# Design review: a minibinder against a RICIN domain-containing protein

The target was a RICIN domain-containing protein from Actinomycetes.

Target sequence: MRLFVTTAALLLAGTGLLADAAGASAATSSRGPEAHSAAQSFNQIRNAAFSQCIDAPGGALNVQLRLAPCSRSTGTRLWTFVPTGAANTFFVVNRASGFCMEVNNGTSTPGETVDEFTCNGSAAEQWVAEGLTLRHAGTNQCLDTVGGRGSNLMQFTCGQAVPAGAQSWIIE

Starting binder sequence: MLSLSDLDPETLEHLLRVARNVAEDGKFPSADDSDDVIDVEVPDDDDDDEFLFFLVRNISFMRPLFKHFFPEFFEELMSQ

Here is the predicted structure of the unmutated complex.
């Protein structure tokens, strides 16, 4: 009868330590846009708040970009970061369509839609990678979501993500 | 020596898709004077080498794109 108490105590000690280590390493460095800038592969761009990936529905010219379930087998949900030559500044090119991520007509309006358009090298298609954020070079606003899962993307004032992590992107 | 046949076929296919999108638009930022937009009639033939090399030499956006995927080949191409 005394042997049964000893077994139960051993099971509780192992589980608490694993959770702390996993949470700390996943959030930070090696998979953010800034750390990813040297990679030459096609990757998904995952929103930290909603765990969904940027999609260009149908790969169509001028389509609004949105969150969708992550899928490495779906070419409209894969992107590459192409250096512009300016520090930490990239074109973000869709694998399937070959179009560039842009703010619609490059307007400075907070909440303006983010779409894909013919790559032309303009400031409307240039994104500055800073930690986990992607800041639009033309307007100094950050890539954000209009709402939750499945919602369209927008530019919005950097640092005003709702919920926390809505302006945080993981390249993987 | 300067042939696309030695390059990774999946990456090359992506490059050609971007290049064809640019050609369909028909308006390009000039590679020489940064503010100019040139109206270029791109070769219609099936020679992907001629088509892509033309764009890389003449269209400012195509240079960072090509260099990103094929940096050593890009250096050889631009040295000629």
């Amino acid at each position: 009868m005394r042997l049964f108490v000893t077994t139960a105590a051993l099971l509780l000690a192992g589980t608490g330590l694993l959770a702390d280590a996993a949470g700390a390493s996943a959030a930070t460095s090696s998979r953010g846009p800034e750390a990813h800038s040297a990679a030459q592969s096609f990757n998904q761009i995952r929103n930290a708040a909603f765990s969904q990936c940027i999609d260009a529905p149908g790969g169509a010219l001028n389509v609004q970009l949105r969150l969708a379930p992550c899928s490495r087998s779906t070419g409209t949900r894969l992107w590459t970061f192409v250096p512009t030559g300016a520090a930490n500044t990239f074109f973000v090119v869709n694998r399937a369509s070959g179009f560039c991520m842009e703010v619609n007509n490059g307007t400075s309006t907070p909440g303006e839609t983010v779409d894909e358009f013919t790559c032309n090298g303009s400031a409307a298609e240039q994104w500055v990678a800073e930690g986990l954020t992607l800041r639009h070079a033309g307007t100094n606003q950050c890539l954000d979501t209009v709402g939750g899962r499945g919602s369209n993307l927008m530019q919005f004032t950097c640092g005003q993500a709702v919920p926390a992590g809505a302006q945080s992107w993981i390249i993987e | 020596m300067l042939s696309l046949s030695d390059l990774d076929p999946e990456t090359l296919e992506h490059l050609l898709r971007v290049a064809r999108n640019v050609a369909e638009d028909g308006k390009f930022p000039s590679a020489d004077d940064s503010d100019d937009v040139i109206d270029v009639e791109v070769p219609d033939d099936d020679d992907d080498d001629e088509f892509l090399f033309f764009l890389v030499r003449n269209i400012s956006f195509m240079r960072p794109l090509f260099k990103h995927f094929f940096p050593e080949f890009f250096e050889e191409l631009m040295s000629q």

Every structure and binding outcome described here was predicted by computation, and none was measured.

## Phe61Asn

The first design swapped Phe61, in the binder's third helix, for asparagine, and the predicted effect was strongly negative. The phenylalanine ring had rested against target Phe91, Cys100, Cys119, Asn120 and Gly121, whereas the asparagine variant could not be placed reliably on the target. A small polar amide probably could not replace a broad ring on this partly hydrophobic patch. The starting design remained the running best.

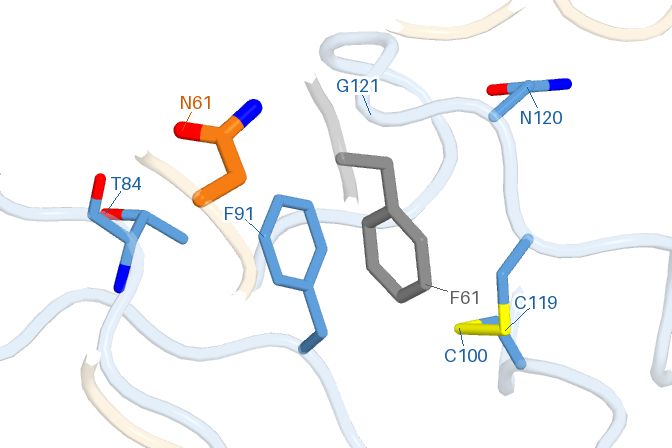
Phe61Asn laid onto the earlier pose, with the old side chain in gray, the new one in orange, and target residues including Phe91, Cys100 and Cys119 in blue. Each close-up shows one of several predicted models, with close polar atoms joined by dashes; the text follows the consensus of the predictions, so the two can differ.

## Leu65Tyr

With Leu65Tyr, one turn further along the third helix, expected affinity was essentially unchanged. Leucine had touched target Val82; tyrosine kept that contact and also reached Val93 as the binder repositioned. There appeared to be room for a ring here, but no clear reward for it, and the swap was not kept.

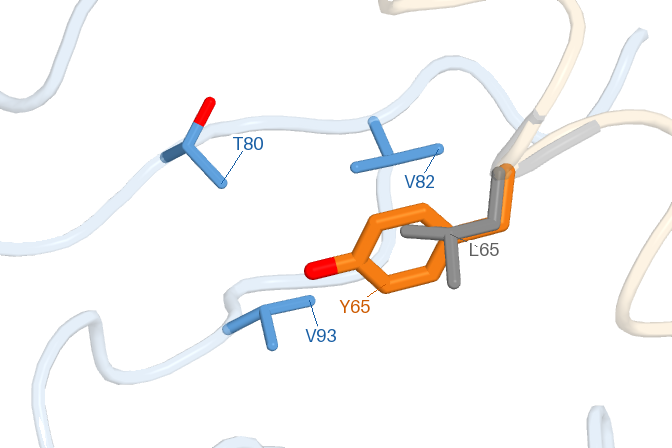
Leu65Tyr beside target Thr80, Val82 and Val93.

## Asn21Leu

Asn21Leu, in the first helix, made the design far less likely to bind, by the model. Asparagine had hydrogen-bonded to the backbone of target Ser97 and Gly98 while lying against Phe99. With leucine, no dependable complex emerged. Leucine is similar in size, but its side chain cannot form hydrogen bonds, so it probably left those backbone groups without a partner. Asn21 stayed.

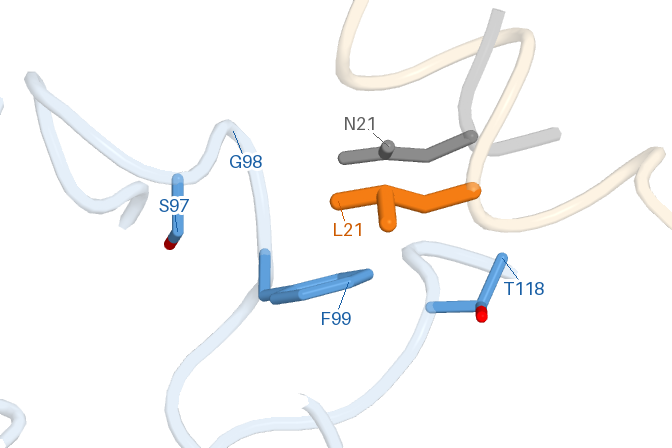
Asn21Leu superimposed on the earlier pose, near target Ser97, Gly98 and Phe99.

## Arg17Lys

The predicted effect of Arg17Lys, also in the first helix, was neutral. Arginine had donated a hydrogen bond to the backbone of target Ala96 and leaned on Ser97 and Gly98. Lysine, in a shifted complex, contacted Ala96 and Ser97 without that bond, suggesting that the bond contributed little. The starting design was still the running best.

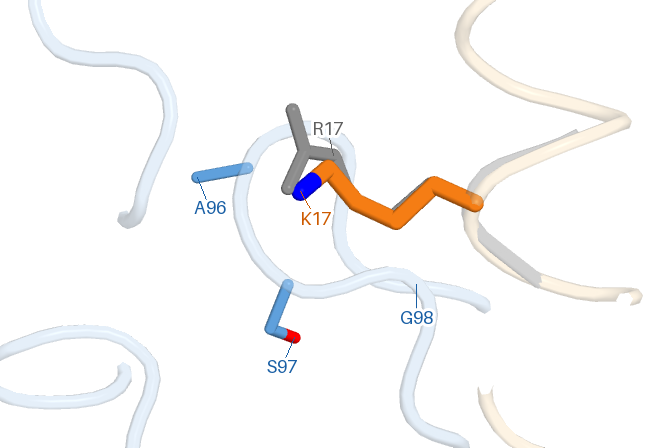
Arg17Lys next to target Ala96, Ser97 and Gly98.

## Arg17Thr and Pro29Val

When Arg17Thr was combined with Pro29Val, in the binder's first strand, the modelled interface improved. The short threonine gave up arginine's hydrogen bond and only grazed target Ala96, Ser97 and Gly98. Valine, like proline before it, hardly reached target Asn120. The binder also moved, separating its Phe61 from target Gly121 and its Leu65 from target Val82.

These contacts did not explain the gain. Replacing proline restores a backbone NH and might have suited the strand, but neither swap was tested alone. Both were carried forward in the new running best.

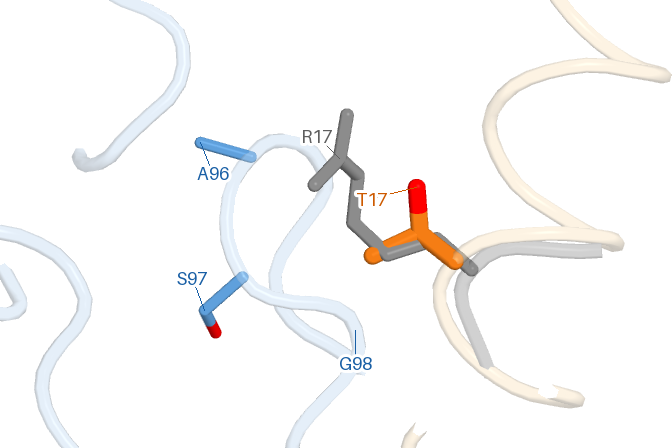
Arg17Thr with target Ala96, Ser97 and Gly98.

## Glu10Met and Asn21Ser

Two first-helix swaps, Glu10Met and Asn21Ser, were together expected to reduce affinity sharply. Glu10 had only brushed target Arg95, while Asn21 had bonded to the backbone of target Ser97 and Gly98. The variant had no trustworthy bound arrangement and was dropped. Serine can form hydrogen bonds but may have been too short to make these, although the methionine could also have contributed.

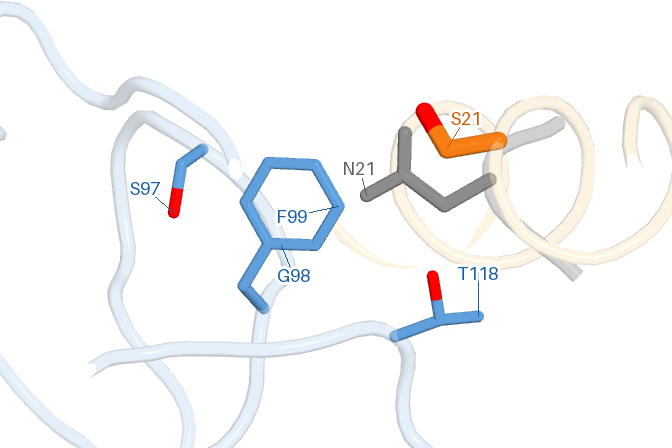
Asn21Ser overlaid on the earlier pose, with target Ser97, Gly98 and Phe99.

## His14Glu

After His14Glu, in the first helix, the modelled interface deteriorated severely. Histidine had sat against target Phe42 and Arg95 and hydrogen-bonded to the Arg95 backbone. Glutamate might seem a natural partner for arginine, yet the model found no convincing way to dock this design. The site probably favored a flat ring over a carboxylate, which is costly to remove from water. The running best was unchanged.

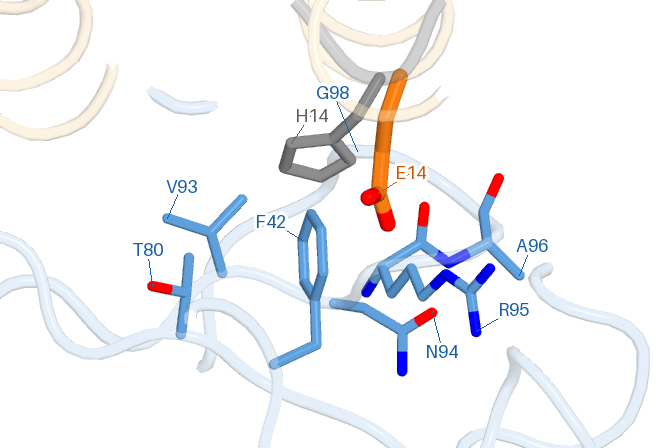
His14Glu laid onto the earlier pose, among target residues including Phe42, Val93 and Arg95.

## Glu10Arg and Val22Ala

Pairing Glu10Arg with Val22Ala in the first helix had a strongly negative predicted effect. Both original residues had been peripheral, with Glu10 skimming target Arg95 and Val22 skimming target Thr118 and Cys119, yet the variant's placement became uncertain. Such light contacts explained little. The new arginine may have repelled Arg95, or alanine may have weakened local packing, and the design could not separate these possibilities. Neither swap was kept.

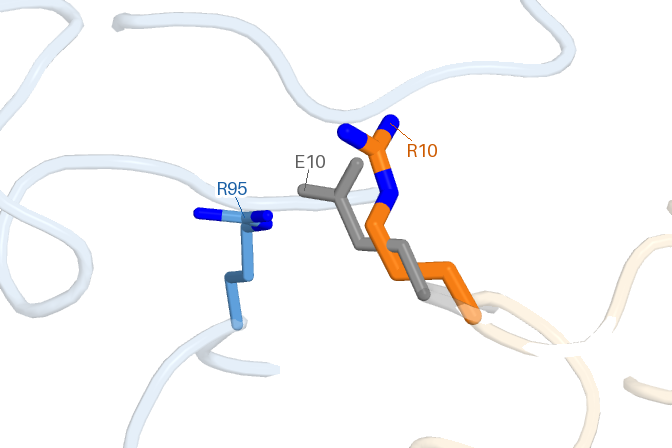
Glu10Arg and target Arg95.

## His68Phe

The third-helix swap His68Phe left the design much less likely to bind, by the model. In the running best, histidine lay against target Val82 and Pro83; with phenylalanine, the complex was too uncertain to assign contacts. Those nonpolar neighbors did not account for the loss. Histidine had, however, hydrogen-bonded to target Thr80 in the starting design, hinting that its smaller, polar ring suited this edge of the target strand. His68 was retained.

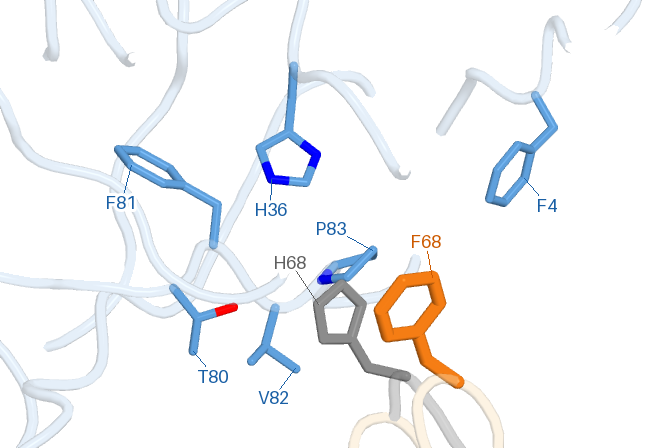
His68Phe superimposed on the earlier pose, with target residues including Thr80, Phe81, Val82 and Pro83.

## Glu10Lys and Asp25Glu

Glu10Lys and Asp25Glu, at opposite ends of the first helix, were expected to reduce affinity greatly. Lysine kept only the faint contact that Glu10 had made with target Arg95. Glu25 preserved aspartate's contact with target Thr118 and added a hydrogen bond to it, while the binder changed position.

Nothing in these contacts explained the decline, and an extra hydrogen bond was evidently no guarantee of a better design. A positive charge near Arg95 was again a possible cause, though not an isolated one. The pair was discarded.

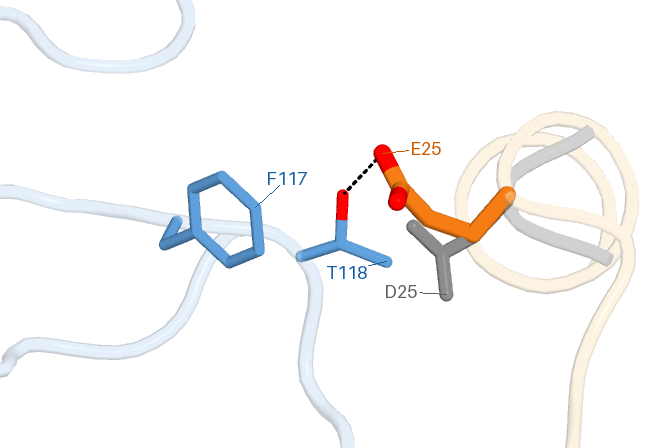
Asp25Glu near target Phe117 and Thr118, with the old binder laid onto the new pose.

## Glu10Ala and Asn21Leu

With Glu10Ala and Asn21Leu together, the modelled interface deteriorated drastically. Glu10's glancing contact with target Arg95 and Asn21's bonds to target Ser97 and Gly98 gave way to a complex with no well-defined geometry. Asn21Leu alone had done similar damage to the starting design, so it was probably sufficient here, and little could be learned about the alanine. Neither swap went forward.

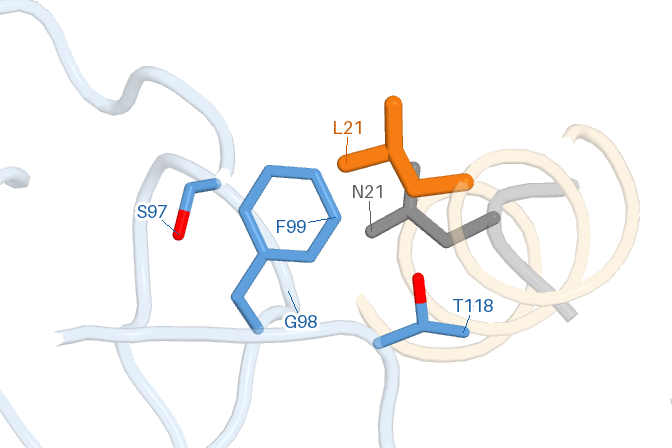
Asn21Leu overlaid on the earlier pose, beside target Ser97, Gly98, Phe99 and Thr118.

## Asp25Ile and His68Asn

For Asp25Ile combined with His68Asn, the predicted effect was heavily negative. Asp25 had met target Thr118, and His68 had covered target Val82 and Pro83, but the variant could not be seated with any certainty. Isoleucine removed a polar group beside a threonine, while asparagine kept some of histidine's polarity without its ring surface. Either change might have been responsible, and the running best stood.

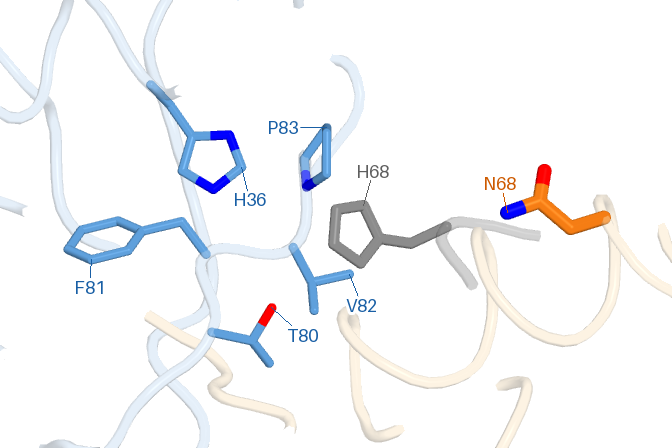
His68Asn laid onto the earlier pose, near target Thr80, Phe81, Val82 and Pro83.

## His14Phe

His14Phe was expected to enhance affinity. Phenylalanine lost histidine's hydrogen bond to the backbone of target Arg95, but kept the packing against Phe42 and Arg95 and extended it to Thr80 and Val93. Elsewhere, binder His68 gained a hydrogen bond to the backbone of target Phe81.

Taken with the glutamate result, this suggested that covering a largely hydrophobic patch mattered more at position 14 than making a polar contact. Phe14 joined Thr17 and Val29 in the running best.

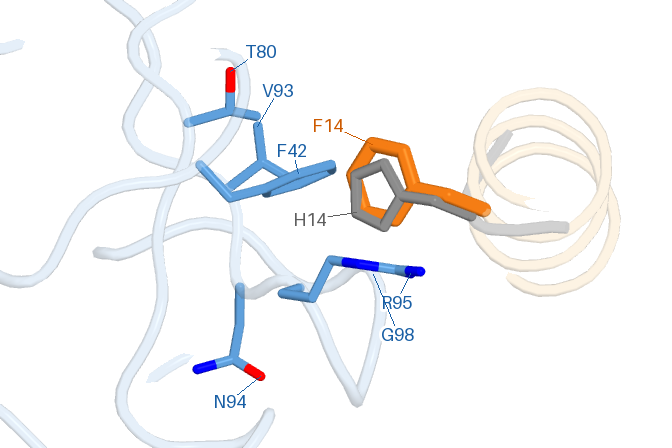
His14Phe among target residues including Phe42, Thr80, Val93 and Arg95.

## Phe14Thr and Leu65Glu

A design carrying Phe14Thr and Leu65Glu was far less likely to bind, by the model. Phe14 had spanned target Phe42, Thr80, Val93 and Arg95, and Leu65 was again touching target Val82 in the running best. No credible complex remained after the swaps. Threonine was probably too small to stand in for the ring, and glutamate brought a charge to a nonpolar contact, but their shares of the loss were unknown. Both were set aside.

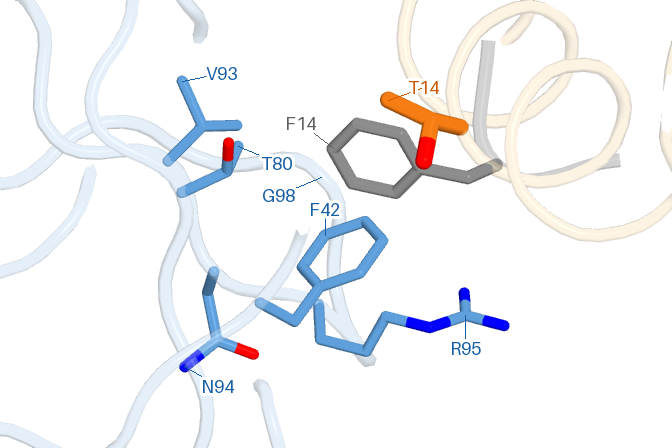
Phe14Thr superimposed on the earlier pose, with target Phe42, Thr80, Val93 and Arg95.

## Phe69Asn

The predicted effect of Phe69Asn, in the third helix, was negative. The ring had rested on target Phe42 and Thr80, whereas asparagine hydrogen-bonded to target Gln40, which also gained a contact from binder Thr11. These new interactions apparently did not repay the lost aromatic packing. The cost was smaller than for the same swap at position 61, but Phe69 stayed.

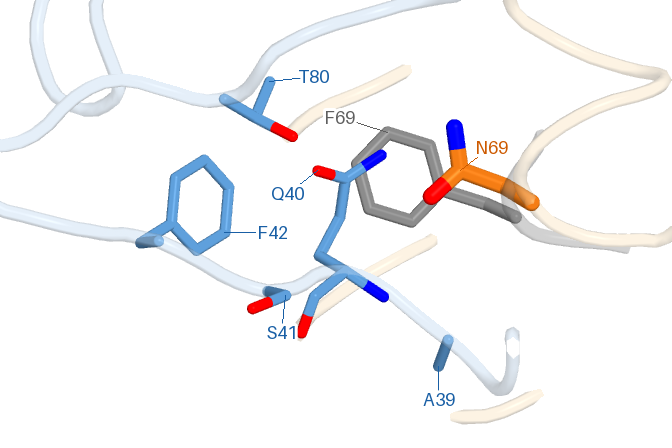
Phe69Asn near target residues including Gln40, Phe42 and Thr80.

## Thr17Arg and Asp48Glu

Thr17Arg, together with Asp48Glu in the second helix, left expected affinity about where it was. Where threonine had made only marginal contact, the restored arginine bonded to the backbone of target Ala96 and lay against Ser97. Neither acidic residue at position 48 engaged the target consistently.

The Ala96 bond again seemed dispensable. The result also suggested that threonine was not essential to the earlier gain, without proving that Val29 had caused it. The running best kept Thr17 and Asp48.

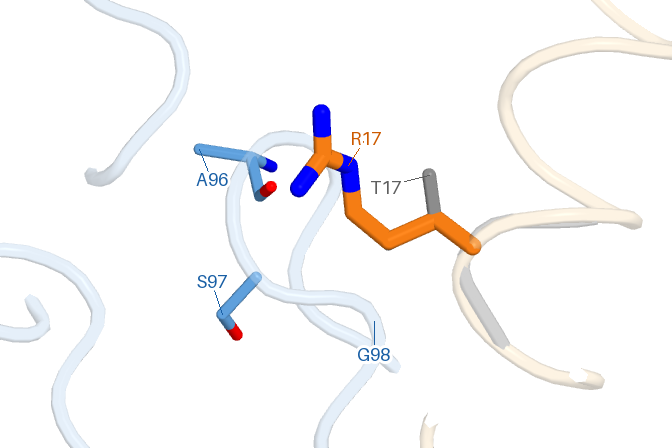
Thr17Arg beside target Ala96, Ser97 and Gly98.

## Val18His

With Val18His, in the middle of the first helix, the modelled interface deteriorated badly. Valine had fitted against target Gly98, and the histidine variant lacked a reliable binding position. Because glycine has no side chain, a helix can approach it closely, which probably left too little room for a larger, more polar ring. Val18 was retained.

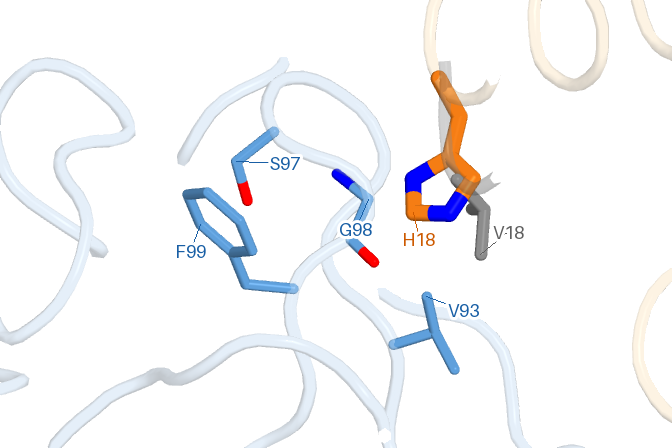
Val18His with target Val93, Ser97, Gly98 and Phe99.

## Lys27Arg and Phe28Tyr

The conservative first-strand swaps Lys27Arg and Phe28Tyr made the design about as likely to bind as before, by the model. Neither original residue had held a lasting contact with the target. After some movement of the binder, Arg27 just reached target Phe117, while Tyr28 remained uninvolved. Both positions appeared to lie outside the main interface, and the swaps were not adopted.

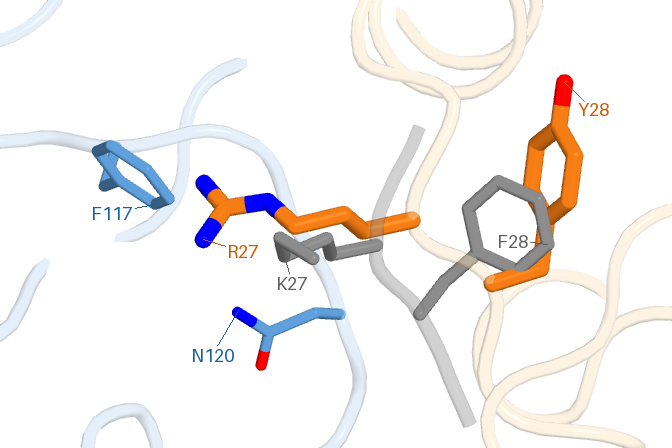
Lys27Arg and Phe28Tyr near target Phe117 and Asn120.

## The final design: His14Phe, Arg17Thr and Pro29Val

The best design overall carried His14Phe, Arg17Thr and Pro29Val. By the model, it was far more likely to bind than the starting design, and its interface was predicted with confidence.

Final binder sequence: MLSLSDLDPETLEFLLTVARNVAEDGKFVSADDSDDVIDVEVPDDDDDDEFLFFLVRNISFMRPLFKHFFPEFFEELMSQ

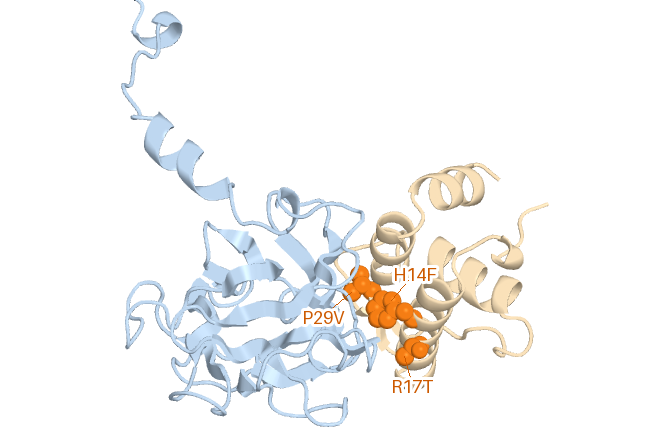
The whole final complex, with the target in pale blue, the binder in pale orange and the side chains that differ from the start as orange spheres.

## What this target wants from a binder

The predictions favored an interface carried by the binder's first and third helices, with aromatic rings on the target's hydrophobic patches. Binder Phe14 covered target Phe42, Thr80, Val93 and Arg95, with binder Phe69 sharing the first two of these. Binder Phe61 covered target Phe91, Cys100 and Cys119. Designs with small polar or acidic residues at these positions all fared worse.

Two polar side chains were also favored: Asn21, bonding to the backbone of target Ser97 and Gly98, and His68, bonding to the backbone of target Phe81 while resting on Val82 and Pro83. Hydrophobic replacements of similar shape were strongly disfavored at both. Position 18 appeared to need a compact nonpolar residue against target Gly98. Position 65 accepted leucine or tyrosine beside target Val82, and position 17 was permissive.

The predictions also supported keeping binder Glu10, Val22 and Asp25 and avoiding a charge at position 65, although that evidence came only from paired swaps. The clearest things to avoid were trading ring packing for a polar contact, removing the hydrogen-bonding groups at positions 21 and 68, and crowding target Gly98.